User: The target is a STAS domain-containing protein from Telmatospirillum.

Target sequence: MDFEIKDFGGASELWLRGRLTFDANVTFRTIFETLGKKHGQRITADISGLDFIDSAGLGMLLLLKEASGDRLTLRSPRGQVNRLLSACHFHTIVPVTDWGDAAMEAGRDSRMCPAPGL

Starting nanobody, numbered sequentially along the chain: DVQLVESGGGLVQPGGSLRLSCAASGRTLGNDAVGWFRQAPGKAREFVVAILRSGGTLDAVSLEGRFTISRDNAKNTVYLQINSLRPEDTAVYYCASSSRRVTSLYSFMLWVDYWGQGTLVTVSS

In silico complex, binder last:
């Protein structure tokens, strides 16, 4: 997994690419420490470059939401990422904008969501 | 040089029980959060259970309490008791630890520092 952070004075953009899974934990520590020092700052995470996310990846995003003082927004989920976020109704926890496929096809069957307790 | 060594894996029948051990060298586990993960063939590694430095435990709700973690600080060893074994529990079981103080499942997963090599558990009739 790769990332880029763009700082706009009082707000940050985080660009993620590749796979956000448990194996990304070392890379995500760097992100978490960098953005966590800016406690309460607005963070927009562009996830258009993510090809895959799992339950561990969702957990990492929840930790980042906490570090931002609940000011995290996700932008542009695509493919599998769009489908997983839709199935979990993740937008009820973290705002999501610019849905890539424009359709939330998973419906309300929460059993398709692999993240227990969400 | 830190090493985690799992033992106690093997072939067991459905409905049986097994106790896995994780012995550490180069580090005192009593100061760590220590947990167990497992990986079934063709599947992603998944969290099973952890014990925090405080002695509090975190467990995967889907496992319905069949997995119990305990710690023996005198032996620098952590145990996983697996009861009512099912074929779906067939996996390589990994011991893992974090030296960072953690209080949640996701922060434990983020800050895992050390892994054992794993021990195979096969549940078959």
């Amino acid at each position: 997994m790769d990332f880029e952070i763009k700082d706009f004075g009082g707000a940050s953009e985080l660009w993620l690419r590749g796979r956000l899974t448990f194996d990304a934990n070392v890379t995500f520590r760097t992100i978490f420490e960098t953005l966590g020092k800016k406690h309460g700052q607005r963070i927009t995470a562009d996830i258009s470059g993510l090809d895959f996310i799992d339950s561990a990846g969702l957990g990492m995003l929840l930790l980042l939401k906490e570090a931002s003082g609940d000011r995290l927004t996700l932008r542009s989920p695509r493919g599998q990422v769009n489908r997983l976020l839709s199935a979990c109704h993740f937008h009820t926890i973290v705002p999501v904008t610019d849905w890539g496929d424009a359709a939330m096809e998973a419906g309300r069957d929460s059993r398709m969501c692999p993240a227990p307790g969400l | 040089d830190v090493q985690l060594v799992e033992s106690g894996g093997g072939l067991v029948q459905p409905g049986g029980s097994l106790r896995l051990s994780c012995a550490a060298s180069g580090r005192t586990l009593g100061n760590d959060a220590v947990g167990w993960f497992r990986q079934a063939p063709g599947k992603a590694r998944e969290f099973v259970v952890a014990i925090l430095r405080s002695g509090g435990t975190l467990d995967a709700v889907s496992l319905e309490g069949r997995f119990t973690i305990s710690r023996d600080n005198a032996k620098n060893t952590v145990y996983l008791q697996i009861n009512s074994l099912r074929p779906e529990d067939t996996a390589v079981y990994y011991c893992a630890s974090s030296s960072r103080r953690v209080t949640s499942l996701y922060s434990f997963m983020l800050w895992v520092d050390y892994w054992g090599q794993g021990t195979l558990v096969t549940v078959s009739s």

All structures and outcomes here come from computation, and none has been measured experimentally.

What does Trp111→Asp do? This CDR3 tryptophan rests against the target's Arg29 and Glu33.

Advisor: It is predicted to be very harmful, leaving no reliable binding pose. Aspartate probably fails because it removes a broad ring and puts negative charge near the target's Glu33. The starting design remains the template for further swaps.

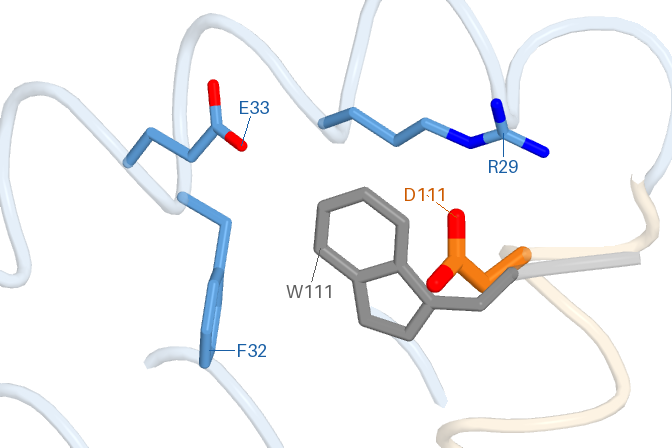
Trp111→Asp is overlaid on the template's pose, with the old side chain gray, the new one orange and target Arg29, Phe32 and Glu33 blue. In every panel, a dashed line is a polar contact in that particular model; the text goes by what most predictions agree on, which may be fewer bonds.

User: What about Tyr106→His with Leu110→Tyr? In CDR3, Tyr106 covers target Gly59, Leu62 and Leu63. Leu110 contacts target Asn25, Phe28, Arg29 and Leu63, and its backbone hydrogen-bonds to Arg29.

Advisor: The pair is predicted to be severely damaging, and no convincing complex forms. Histidine may be too polar for the leucine patch, or tyrosine too bulky at 110.

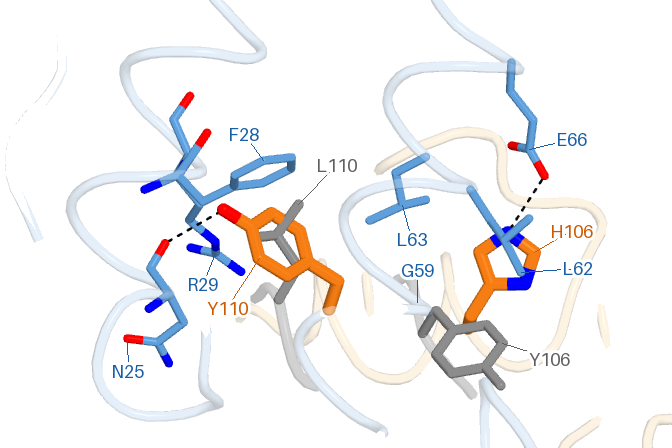
Leu110→Tyr and Tyr106→His are shown with target Phe28, Arg29, Leu62 and Leu63.

User: Suppose those positions get Tyr106→Phe and Leu110→Pro, along with Arg100→Lys, where the CDR3 arginine only grazes target Glu33?

Advisor: This variant is also predicted to be very harmful, with no dependable pose. Proline could distort the backbone that bonds to target Arg29, though the three swaps cannot be separated here.

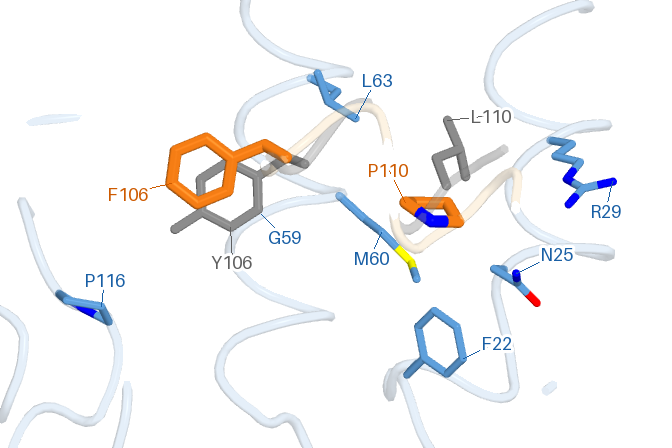
Tyr106→Phe and Leu110→Pro are overlaid on the template's pose near target Asn25, Arg29, Gly59 and Leu63.

User: And Arg101→Asp, at a CDR3 position with no lasting target contact?

Advisor: The charge reversal is predicted to be harmless, with essentially no change. Aspartate also stays clear of the target, which probably explains the indifference. The template keeps Arg101.

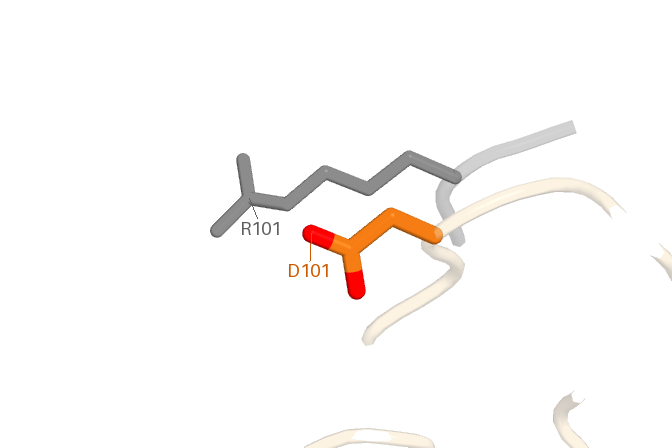
Arg101→Asp is shown with no target residue close enough to draw.

User: How do Tyr106→Trp, Leu110→Ile and Trp111→Tyr fare together? The old residues span the target surface from Leu62 and Leu63 to Arg29 and Glu33.

Advisor: They are predicted to be helpful, and all three enter the template. Trp106 keeps the tyrosine's contacts and adds target Leu118. Ile110 retains the backbone bond and its packing against target Arg29 and Leu63, trading Asn25 and Phe28 for Phe32. Tyr111 lies against target Arg29, Phe32 and Glu33 and hydrogen-bonds to Glu33. Broader hydrophobic coverage and the new bond may both contribute, but no single swap can claim the gain.

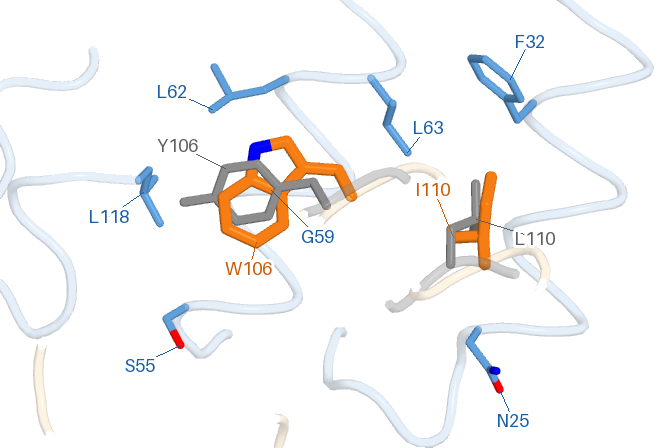
Leu110→Ile and Tyr106→Trp are shown with target Phe32, Gly59, Leu62, Leu63 and Leu118.

User: What happens with Ser107→Asp, Ile110→Thr and Tyr111→Trp? Ser107 in CDR3 brushes target Leu63, while the other two share target Arg29 and Phe32.

Advisor: The combination is predicted to be highly damaging, and the pose becomes uncertain. Tryptophan worked at 111 in the starting design, so suspicion falls more on the added charge and polarity near target Leu63.

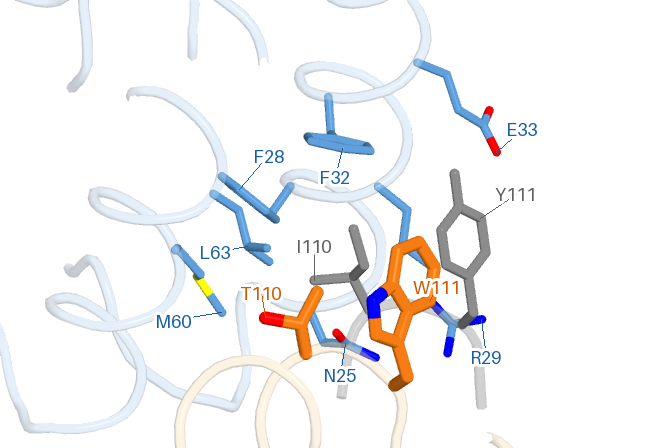
Ile110→Thr and Tyr111→Trp are shown with target Arg29, Phe32, Glu33 and Leu63.

User: What about Ser107→Val and Ile110→Pro, at the two of those positions that meet target Leu63?

Advisor: These are predicted to be very harmful, giving no trustworthy complex. Both stay nonpolar, so shape is the likelier problem: proline constrains the loop, and branched valine may crowd it.

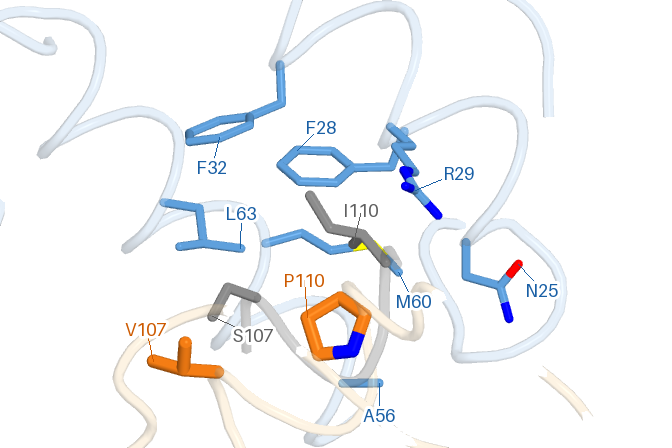
Ile110→Pro and Ser107→Val are shown with target Phe28, Arg29, Phe32 and Leu63.

User: Take Trp106→His, Met109→Arg and Ile110→Thr. Trp106 and Ile110 both touch target Leu63. Met109, also in CDR3, nestles against target Phe22 and Ala56, with a backbone hydrogen bond to Asn25.

Advisor: This set is predicted to be severely damaging, with no settled pose. Three hydrophobic side chains become polar or charged, which probably suits this greasy surface poorly.

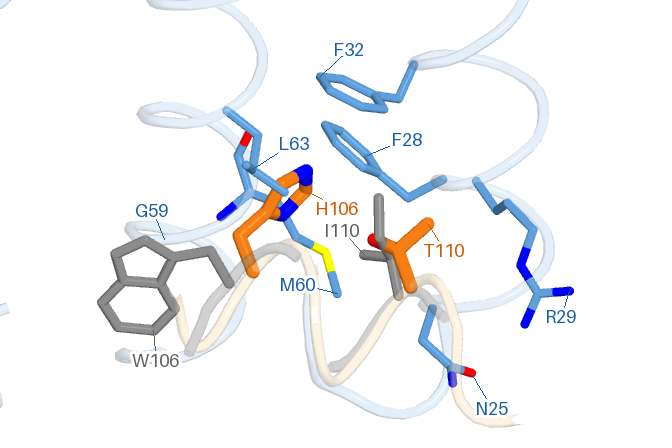
Trp106→His and Ile110→Thr are overlaid on the template's pose near target Phe28, Phe32, Gly59 and Leu63.

User: And Ser107→Gly with Asp113→Asn? Ser107 skims target Leu63. Asp113 in CDR3 began with a salt bridge to target Arg29 but now only grazes it.

Advisor: The pair is predicted to be very harmful, and no reliable pose remains. Such light contacts do not explain it, although glycine might loosen the loop.

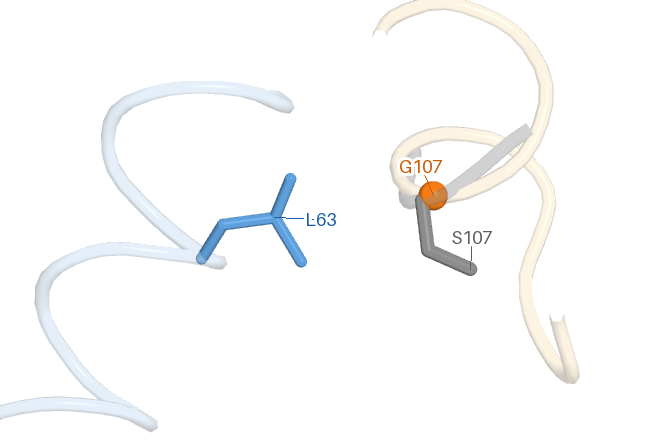
Ser107→Gly is shown beside target Leu63.

User: What does Trp106→Ile do alone? The tryptophan reaches target Gly59, Leu62, Leu63 and Leu118.

Advisor: It is predicted to be harmful, though less drastically. Isoleucine keeps only target Gly59 and Leu63. Hydrophobicity alone seems insufficient, as a broad ring probably lies better over the flat patch at that glycine.

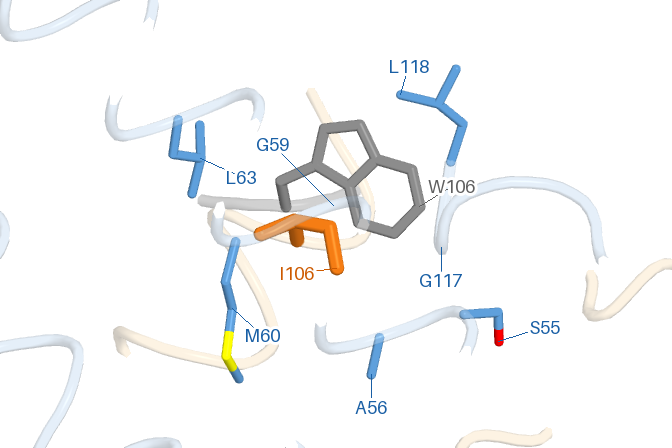
Trp106→Ile is shown with target Gly59, Leu63 and Leu118.

User: How about Tyr111→Phe? The tyrosine packs against target Arg29 and Phe32 and hydrogen-bonds to Glu33.

Advisor: That swap is predicted to be highly damaging, leaving the pose in doubt. Only the hydroxyl is removed, which suggests its bond to target Glu33 matters. The original tryptophan managed without that bond, perhaps through its larger ring.

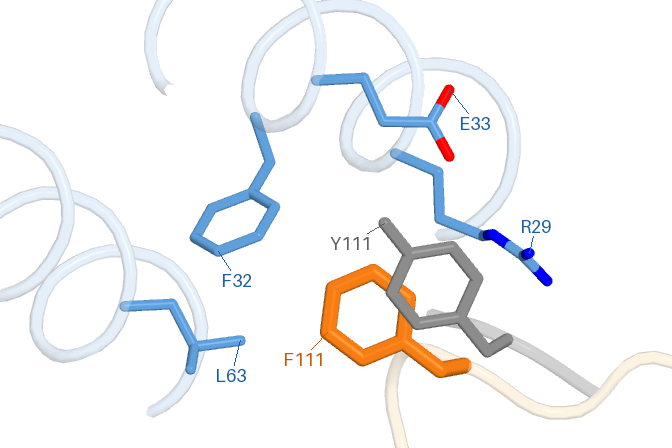
Tyr111→Phe is shown with target Arg29, Phe32, Glu33 and Leu63.

User: What of Met109→Val with Ile110→Phe? Met109 meets target Phe22 and Ala56, and Ile110 meets Arg29, Phe32 and Leu63.

Advisor: Together they are predicted to be very harmful, with no credible complex. Valine may lack methionine's reach, or phenylalanine may overfill its site, as tyrosine may have done earlier.

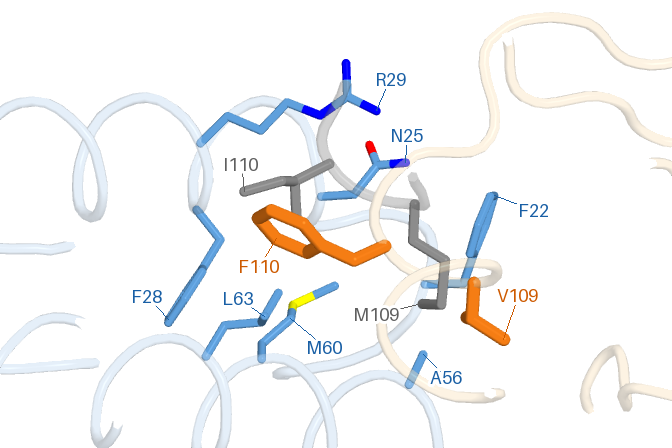
Ile110→Phe and Met109→Val are shown with target Phe22, Phe28, Arg29 and Leu63.

User: What does Arg101→Asp do in the current template? The arginine still has no steady partner on the target.

Advisor: Here it is predicted to be advantageous, and the template adopts it. Asp101 makes no steady contact either, but Met109 gains target Met60 and Ile110 gains Asn25, while Trp106 loses Leu118. The effect appears indirect, perhaps through loop shape or overall charge, and depends on the surrounding sequence.

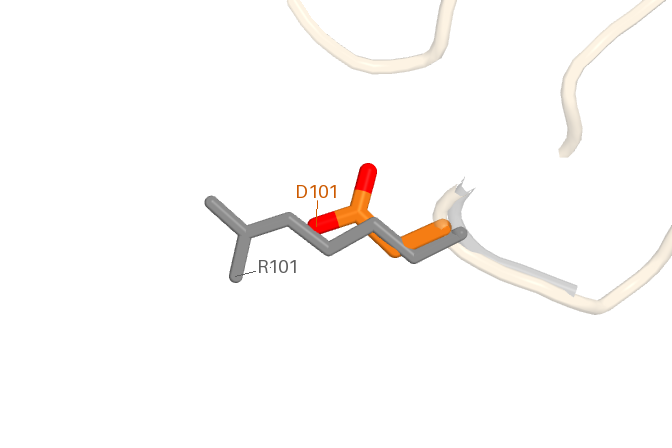
Arg101→Asp appears without any target residue in drawing range.

User: And Arg100→Lys with Trp106→Leu? Arg100 now forms a salt bridge with target Glu33, and Trp106 covers Gly59 and Leu63.

Advisor: This variant is predicted to be strongly damaging. Lys100 loses the salt bridge, while Leu106 touches target Gly59, Leu63, Gly117 and Leu118. Ile110 trades target Asn25 for Phe28, and Tyr111 loses Phe32. Lysine's shorter reach and the missing ring at 106 are both plausible causes.

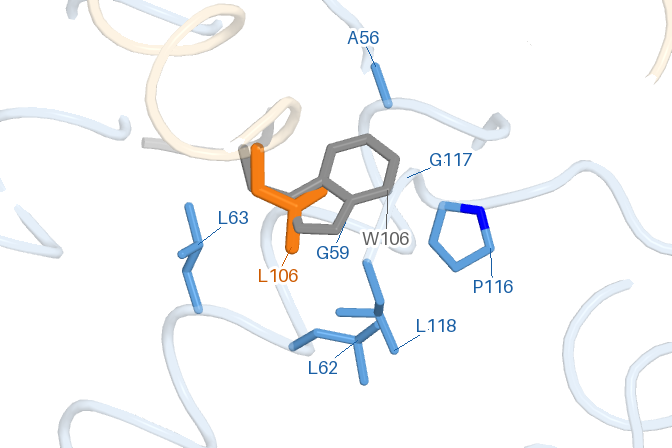
Trp106→Leu is shown with target Gly59, Leu63, Gly117 and Leu118.

User: What about Ser98→Thr and Leu105→Gln? Neither CDR3 residue has a persistent target contact.

Advisor: They are predicted to be helpful, and both join the template. The new side chains also stay off the target, but Ile110 adds target Phe28. A subtle repositioning of the loop could be responsible, though the contacts do not show which swap matters.

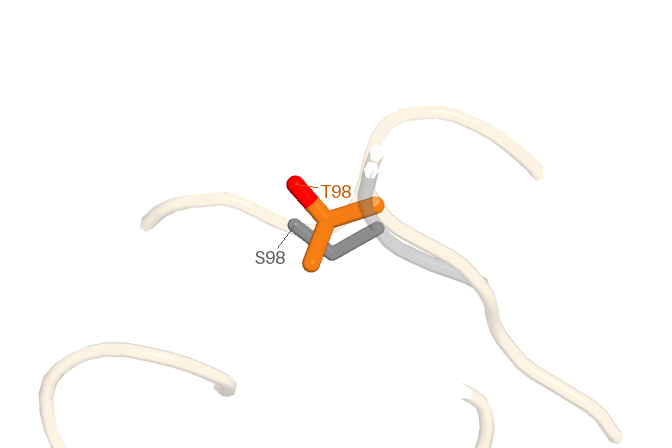
Ser98→Thr is shown with no target residue near enough to include.

User: What does Ile110→Pro do by itself? Isoleucine now contacts target Asn25, Phe28, Arg29, Phe32 and Leu63, and keeps its backbone bond to Arg29.

Advisor: Proline is predicted to be very harmful, with no stable pose emerging. It probably sacrifices packing and bends the backbone away from its bonding geometry. That could also account for both earlier proline variants.

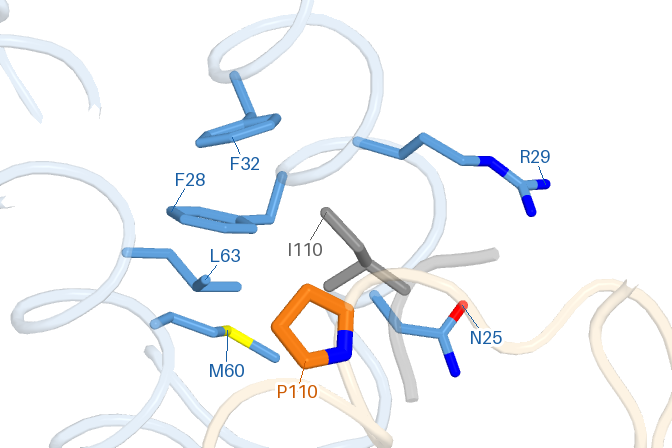
Ile110→Pro is shown with target Asn25, Phe28, Arg29, Phe32 and Leu63.

User: Consider Trp106→Ser, Ser107→Ile and Tyr111→Glu. Trp106 now lies on target Ser55, Ala56, Gly59 and Leu63, Ser107 brushes Leu63, and Tyr111 bonds to Glu33.

Advisor: The trio is predicted to be severely damaging, without a convincing pose. Both rings disappear and a negative charge lands near target Glu33, any of which might be enough.

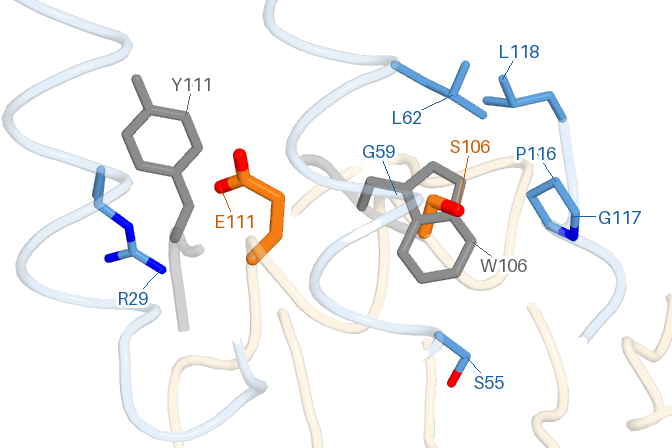
Trp106→Ser and Tyr111→Glu are shown with target Arg29, Ser55, Gly59 and Leu62.

User: And Ser104→Gly with Asp113→Asn? These CDR3 residues lightly touch target Leu63 and Arg29, respectively.

Advisor: The pair is predicted to be tolerated, with no real change, so the template stands. Neither new residue holds a steady contact. Asp113 looks dispensable here, which points toward Ser107→Gly in the earlier pairing, although the template has changed since.

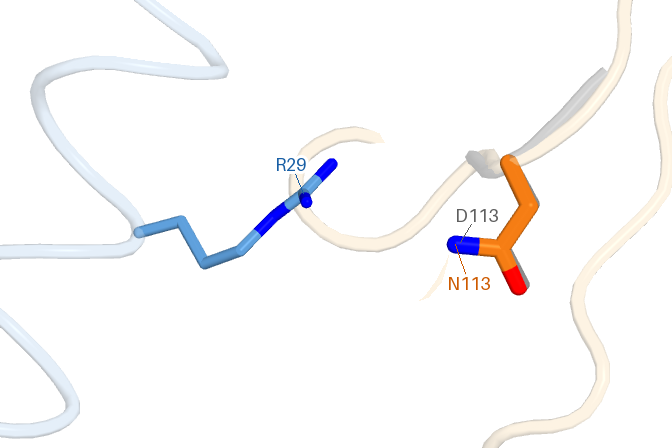
Asp113→Asn is shown beside target Arg29.

User: Which design is best overall, and what does this target want from a binder?

Advisor: The best carries Ser98→Thr, Arg101→Asp, Leu105→Gln, Tyr106→Trp, Leu110→Ile and Trp111→Tyr. It is predicted to be far better than the start, with a confidently modelled interface.

Final sequence: DVQLVESGGGLVQPGGSLRLSCAASGRTLGNDAVGWFRQAPGKAREFVVAILRSGGTLDAVSLEGRFTISRDNAKNTVYLQINSLRPEDTAVYYCASTSRDVTSQWSFMIYVDYWGQGTLVTVSS

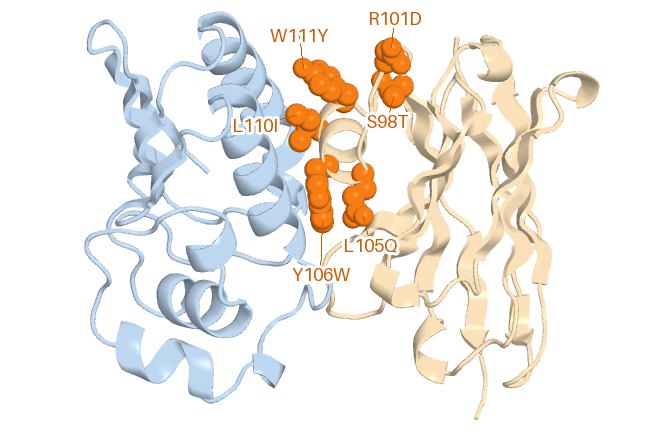
The final complex shows the target in pale blue, the binder in pale orange and side chains that differ from the start as orange spheres.

The predictions favor a largely hydrophobic CDR3 laid across the target's helices. Binder position 106 suits a broad ring, tryptophan in the best design, over target Gly59 and Leu63. Flexible Met109 reaches target Phe22, Ala56 and Met60, while position 110 suits isoleucine or leucine against Phe28, Arg29 and Leu63. The binder's framework residues Phe37, Arg45 and Trp115 also pack against target Phe22.

Polar contacts complete the fit. The binder's Tyr111 hydrogen-bonds to target Glu33, and Arg100 forms a salt bridge with it. The backbone bonds to target Asn25 at 109 and to Arg29 at 110 and 112.

The predictions argue against proline at 110, aspartate or phenylalanine at 111, and an aliphatic replacement for Trp106. Polar or aromatic residues at 110 and changes to Arg100, Ser107 or Met109 also look risky, though these appear only in combinations. Positions off the interface, such as 98, 101 and 105, offer room for indirect gains, provided the hydrophobic core and the bonds to target Arg29 and Glu33 are preserved.